# Tuning a minibinder against a PepSY-like protein

The target is a putative beta-lactamase-inhibitor-like PepSY-like domain-containing protein from Fulvivirgaceae.

Target sequence: MTFTSSNSTNMKKLLSLIIAISAITVVNGQDIAQSEVPSVILNNFKLNFEKATDVDWEIKGEEYKVEFEINHEDHDVWFDKKGNVLKHKQDLSLSNLPTNIKQKIETDFKSYKIDDIDKIEIAGKTTFEVELESNAGDKVVVFSSDGKVENQK

Starting 92-residue minibinder: SEREEQALVVLLFLGAQETSNYHAERALKRAFRRAMRGEGDRDRMIAALRKFARKSKGTEAMDRVIARIRASALPPSLQEEAIRILRSAFGV

Predicted starting complex, target first:
């Protein structure tokens, strides 16, 4: 069900609610407008992620973070000030999890249900971070692209 | 309803600040931003709150959100509706 909340009066009401909370609580995060993003970063983003929708930018220390969607999958990308991609995190559907990793989970983690899957690329290396849930407890397992477990938490 | 949307927006904002889970925080923030742009979607908002509840593994984060609602300048009826919705998402 979609709310009929697109008029300026409703937006003013929503803003006043946030002000009422913020006057007592911690201020909001590091969101920035696209116009405040350095051109070297914005140009790299547009070149490499041209199908991106629902784009949000943040500053995190010396880094710029962009959150977006492509084909109903969530993407997060971190840039340095020079426009280099430091990290790319993609929320992956189960159907796109590599078969070798699915099989490894079925063998070694058979009492667990797969929840969130993140494909992570840092400096050309790809890993898959998989949240596994069970009634006895949860695990976060990091797989290399060849299916070996690199870490679990 | 307008009151329900207001309650959901409050919960998305506070939930995003109180969760320690990356995916819950991301879902709550993005649903909040959509609502503030006039693109609010009840199903997306509720899904984000359910993810907040599921990822919390207990009620500590819920209790912190409730405490902040009760300490706020929000109208009492909005406070009560927000708390009701939040408790429902947490199954309490």
């Amino acid at each position: 069900m979609t709310f009929t909340s697109s008029n300026s009066t409703n937006m003013k009401k929503l803003l006043s609610l946030i002000i009422a909370i913020s006057a007592i609580t911690v201020v909001n995060g590091q969101d920035i407008a696209q116009s405040e993003v350095p051109s070297v970063i914005l140009n790299n983003f547009k070149l490499n992620f041209e199908k991106a929708t629902d784009v949000d930018w943040e500053i995190k220390g010396e880094e710029y973070k962009v959150e977006f969607e492509i084909n109903h999958e969530d993407h997060d990308v971190w840039f340095d000030k020079k426009g280099n991609v430091l990290k790319h995190k993609q929320d992956l559907s189960l159907s796109n999890l590599p078969t070798n990793i699915k099989q490894k989970i079925e063998t070694d983690f058979k009492s667990y249900k797969i929840d969130d899957i993140d494909k992570i690329e840092i400096a050309g290396k790809t890993t898959f971070e998989v949240e596994l849930e069970s009634n006895a407890g949860d695990k976060v397992v990091v797989f290399s692209s060849d299916g070996k477990v690199e870490n679990q938490k | 309803s307008e009151r329900e949307e207001q309650a959901l927006v409050v919960l998305l904002f506070l939930g995003a600040q109180e969760t320690s889970n990356y995916h819950a925080e991301r879902a709550l923030k993005r649903a909040f931003r959509r609502a503030m742009r006039g693109e609010g979607d009840r199903d997306r908002m509720i899904a984000a709150l359910r993810k907040f509840a599921r990822k919390s593994k207990g009620t500590e984060a819920m209790d912190r959100v409730i405490a902040r609602i009760r300490a706020s300048a929000l109208p009492p009826s909005l406070q009560e509706e927000a708390i009701r919705i939040l408790r429902s998402a947490f199954g309490v």

The site includes a target helix bearing M11, L15 and I18, and a spread of strands and loops rich in acidic residues, among them D54, D56, E67, D76 and D115. The binder starts with helix 1 against the target helix, and helices 2 and 3 across the strands.

Every structure and binding outcome here is computed, not measured. Each mutant is compared with the parent sequence, meaning the best design so far, and all changes are in the binder.

## E5F, R30Q and R54L

Binder E5 contacts target F3 and S5. R30 forms salt bridges with target D54, D56 and E67, and R54 with target D115 and E133. What happens when these side chains become neutral?

Computed binding goes down. F5 lies against target F3 and L14, but Q30 keeps only a hydrogen bond to target D54, and L54 merely grazes target E133. The lost salt bridges probably outweigh the added packing.

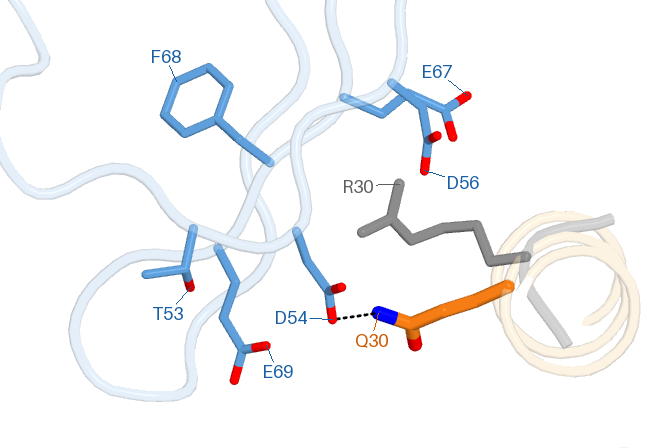
R30Q, with the old side chain gray, the new one orange, and target residues including D54, D56 and E67 blue. These views use one predicted model apiece and draw its polar contacts as dashes; the text goes by what most predictions agree on, which may be fewer bonds.

## K29R and R68Q

Binder K29 pairs with target E58 and E67, close to the target's positive K65, while R68 hydrogen-bonds to target T25. How do arginine and glutamine compare?

Computed binding goes up, and this mutant becomes the parent sequence. R29 keeps the salt bridges and also rests against target V27, whereas Q68 only brushes target I21 and S22. Arginine's longer reach may help, though neither change is tested alone.

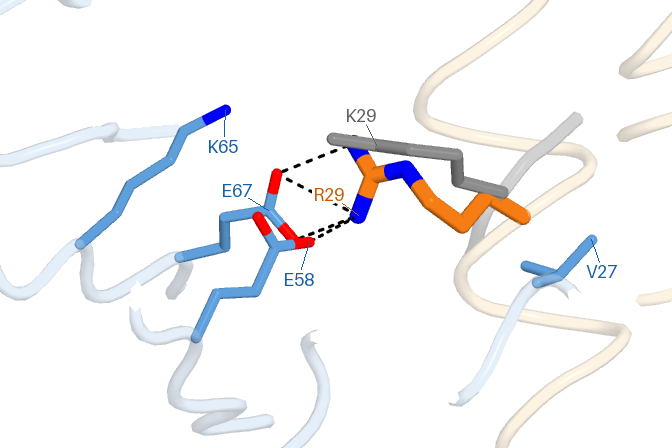
K29R with target V27, E58, K65 and E67.

## R30F, R34H and A35N

Binder R30 and R34 both pair with target D54 and D56, and R30 also holds target E67. A35 sits just within reach of target M11. What follows from replacing them?

The result is a large drop in computed binding. F30 finds no lasting partner, while H34 and N35 scarcely reach target D54 and F3, respectively. Phenylalanine and a mostly neutral histidine likely leave this acidic cluster short of countercharge.

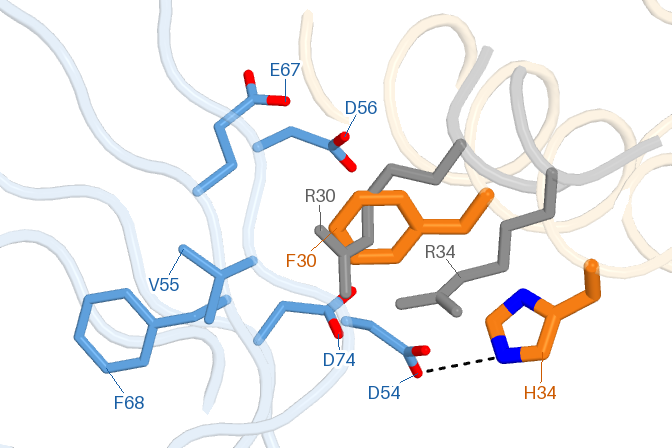
R30F and R34H with target residues including D54, D56 and E67.

## V9I and Y22E

Binder V9 nestles against target M11 and L14. Y22 hydrogen-bonds to target K65 and D76 and leans on target K89. How do isoleucine and glutamate fare?

They bring computed binding down. I9 keeps valine's partners. E22 forms a salt bridge with target K89 but gives up tyrosine's hydrogen bonds and sits near target D118 and E129, which may repel it.

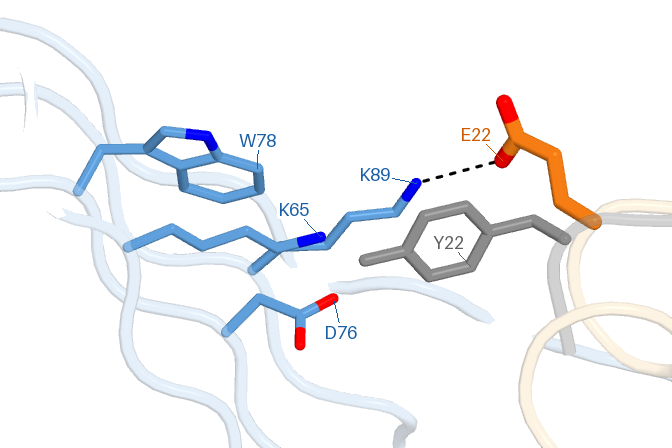
Y22E with target K65, D76, W78 and K89.

## K55Y and L78V

Binder K55 bridges to target D115, D116 and E131, while L78 has only marginal contact with target L14. What do tyrosine and valine do here?

Computed binding falls. Y55 lies against the same acids and hydrogen-bonds to target D116, and V78 makes no persistent contact. A neutral ring seems a poor substitute for lysine's charge.

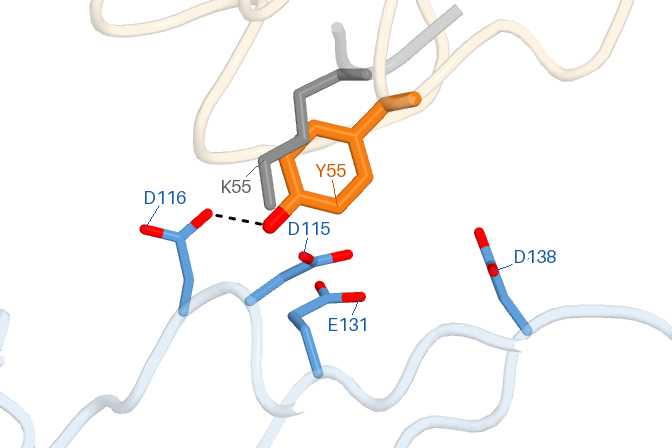
K55Y with target D115, D116, E131 and D138.

## N21R and R54K

Binder N21, in a loop, skims target E131, and R54 pairs with target D115 and E133. What comes of adding one positive side chain and shortening another?

This mutant's computed binding goes down. R21 gains a salt bridge to target E131, while K54 retains target D115 but loses E133. Packing against target K12 and L15 also disappears elsewhere, so the cause is unclear.

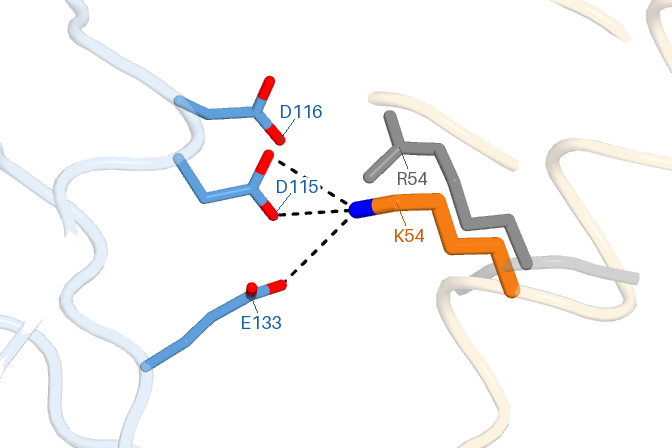
R54K with target D115, D116 and E133.

## E5V and Y22E

Binder E5 rests on target F3 and M11, and Y22 engages target K65, D76 and K89. How does glutamate at 22 behave alongside valine at 5?

Again, computed binding goes down. V5 keeps only target F3, and E22 only target K89. As in the earlier Y22E mutant, binder R26 stops packing against target D76, suggesting that the tyrosine also supports its neighbor.

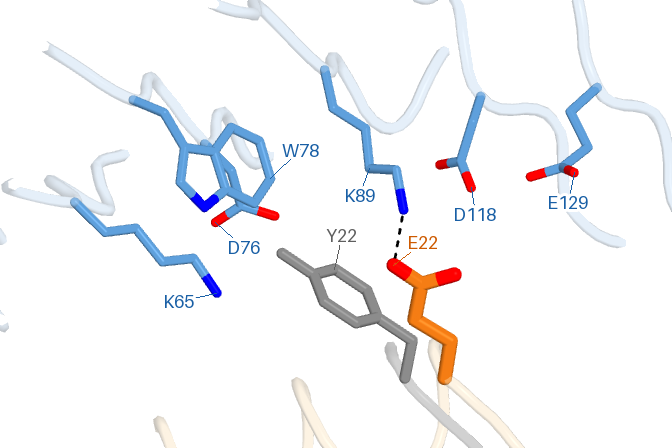
Y22E with target K65, D76, W78, K89, D118 and E129.

## Y22V, F32H and A73G

Besides binder Y22, with its hydrogen bonds to target K65 and D76, these changes involve F32, which lies on target L15 and V27, and A73, which grazes target L17 and I21. What is the effect of smaller residues?

Computed binding drops. V22 hardly reaches target K89, H32 keeps only target L15, and G73 stays peripheral. Losing tyrosine's hydrogen bonds could explain every Y22 result, although other changes always accompany it.

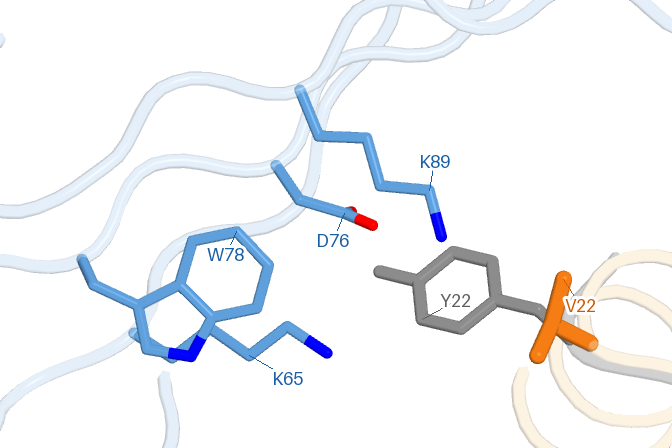
Y22V with target K65, D76, W78 and K89.

## F13K, R26Y and Q68A

Binder F13 sits against target L15 and I18, R26 forms salt bridges with target E67, D74 and D76, and Q68 brushes target I21 and S22. Where does this combination lead?

It sends computed binding down. K13 keeps phenylalanine's partners, and A68 remains marginal. Y26 still lies against the acids and hydrogen-bonds to target D76, but cannot form salt bridges, which is a plausible cost.

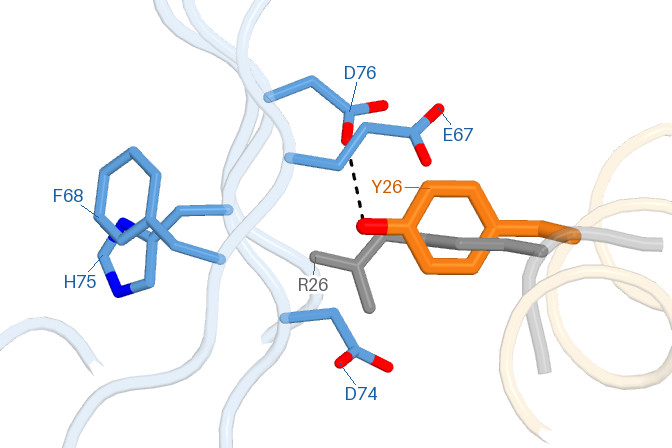
R26Y with target E67, F68, D74, H75 and D76.

## F13V and Q17M

In helix 1, binder F13 contacts target L15 and I18, while Q17 lightly touches target I24 and T25. Do valine and methionine make a difference?

Computed binding stays about level, and the parent sequence is kept. V13 meets target I18 and V27, and M17 has no regular partner. An aromatic ring at 13 appears dispensable.

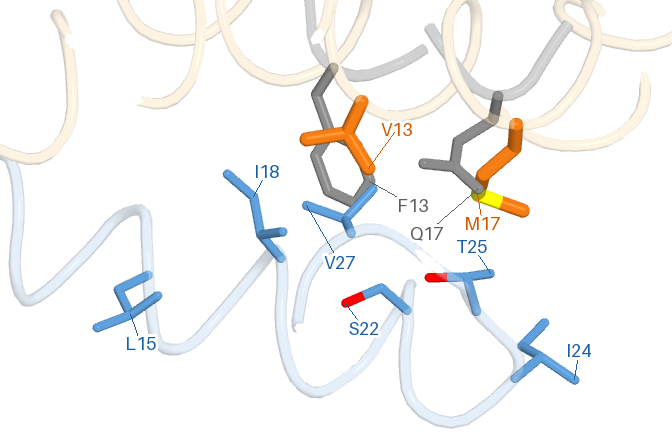
F13V and Q17M with target residues including L15, I18, T25 and V27.

## R54K and K57N

Binder R54 pairs with target D115 and E133, and the loop residue K57 with target E133 and D138. What happens with lysine at 54 and asparagine at 57?

There is little movement in computed binding, so the parent sequence stands. K54 preserves arginine's salt bridges this time, while N57 disengages. The charge at 57 looks optional, and lysine at 54 seems tolerable in this setting.

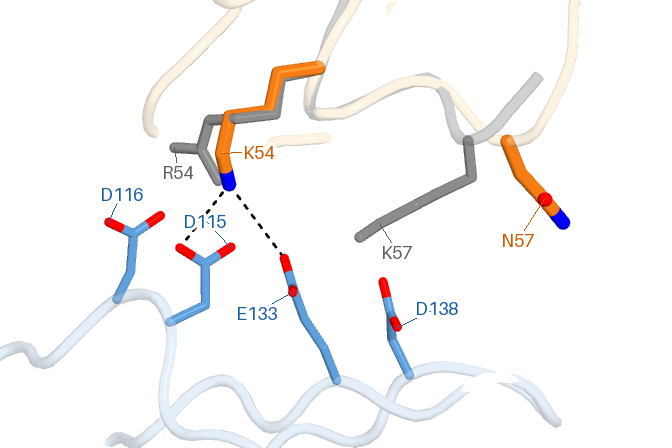
R54K and K57N with target D115, D116, E133 and D138.

## Q6F, M45Y and S72I

Binder Q6, M45 and S72 rest against target L14, F3 and I21, respectively. How does the design respond to bulkier side chains?

Computed binding rises, making this the new parent sequence. None of the new residues holds a consistent target contact, so their contacts do not explain the gain. Elsewhere, helix 1 loses packing, while binder R33 gains a hydrogen bond to the backbone of target G29 and binder R37 settles against target D31. The benefit may be indirect.

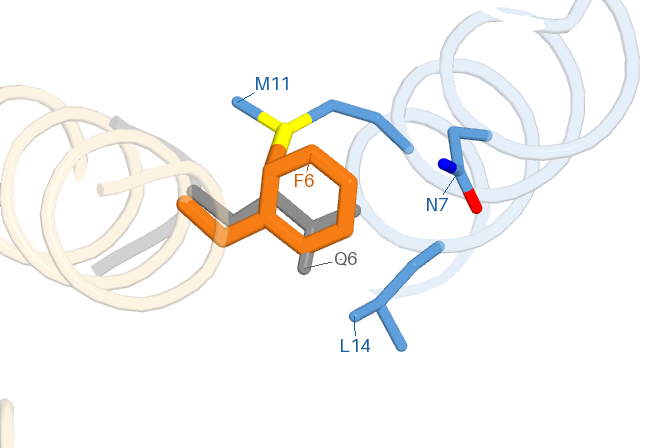
Q6F with target N7, M11 and L14.

## F6Q, R29K and Q68R

Binder F6 and Q68 now lack stable target partners, and R29 pairs with target E67. What if these positions revert to their starting residues?

Computed binding goes down. Yet Q6 regains target L14, K29 bridges to target E58 and E67, and R68 skims target I24. The new contacts offer no clear explanation, though the result agrees with the earlier gains.

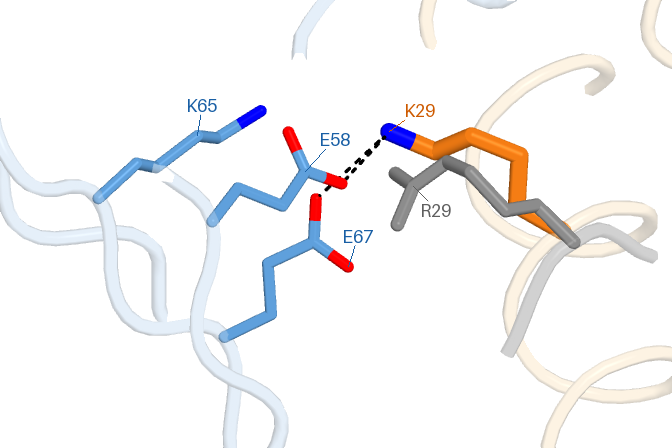
R29K with target E58, K65 and E67.

## E5V and R29Q

Binder E5 only grazes target M11, while R29 holds target E67 near target K65. How do uncharged replacements perform?

Computed binding falls sharply, and the binder shifts on the target. Neither V5 nor Q29 keeps a dependable contact, and binder R26 loses its salt bridge to target E67. Positive charge at 29 may help seat helix 2, although E5V could share the blame.

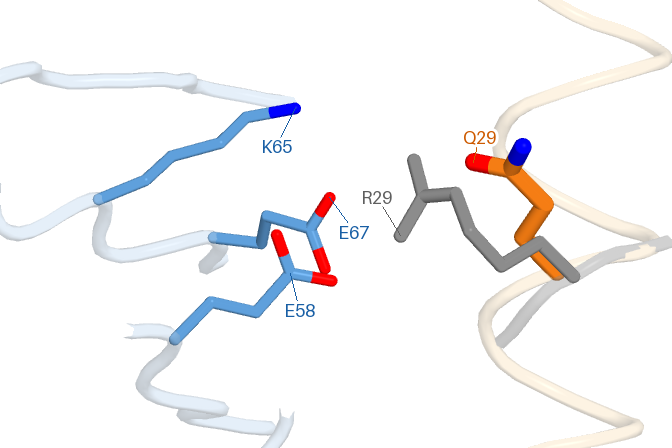
R29Q with target E58, K65 and E67.

## V10I and R33S

Binder V10 has no sustained target contact. R33 pairs with target E58, lies against target D31 and hydrogen-bonds to the backbone of target G29. What results from enlarging the first and shrinking the second?

Computed binding declines. I10 reaches target I18 and S33 hydrogen-bonds to target D31, which probably cannot make up for arginine's charge and reach.

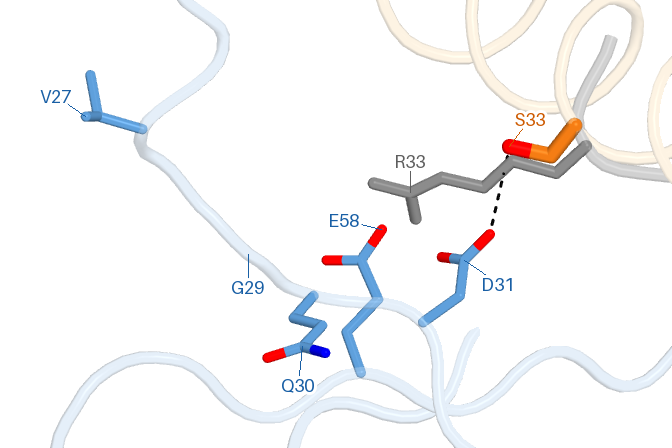
R33S with target V27, G29, Q30, D31 and E58.

## The resulting design

The best design carries Q6F, K29R, M45Y, R68Q and S72I. Its computed binding is far above that of the start, and its interface is predicted with confidence.

Final sequence: SEREEFALVVLLFLGAQETSNYHAERALRRAFRRAMRGEGDRDRYIAALRKFARKSKGTEAMDRVIAQIRAIALPPSLQEEAIRILRSAFGV

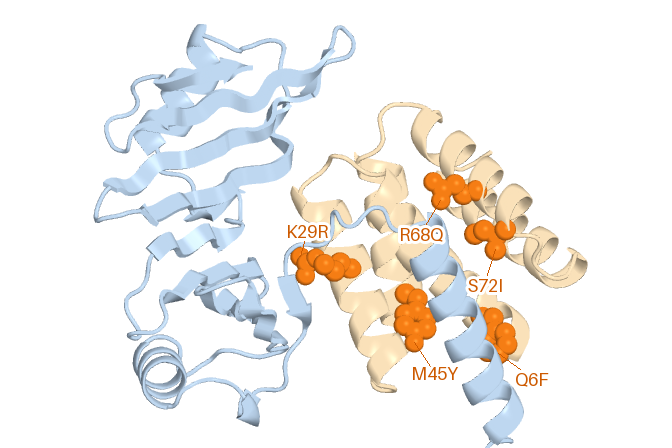
The final complex, with the target pale blue, the binder pale orange and side chains that differ from the start as orange spheres.

## What this target wants

The predictions favor an arginine-rich helix laid across the target's acidic strands. Binder R26 engages target E67, D74 and D76, while binder R29, R30, R33, R34 and R37 together cover target D31, D54, D56, E58 and E67. Tyrosine suits position 22, where it hydrogen-bonds to target K65 and D76, and binder H23 adds a hydrogen bond to target D118. On helix 3, the favored residues are lysine at 55 and a positive side chain at 54, both facing target D115.

Positions 13, 17 and 57 appear more forgiving, and little packing against the target helix survives in the final model. Because changes always come in groups, single-position lessons remain inferences. Still, the predictions argue against replacing Y22 with glutamate or valine, and against trading the central positive side chains for neutral ones, especially at 29, 30 and 34, even when a replacement such as tyrosine at 26 or 55 still touches the same target residues.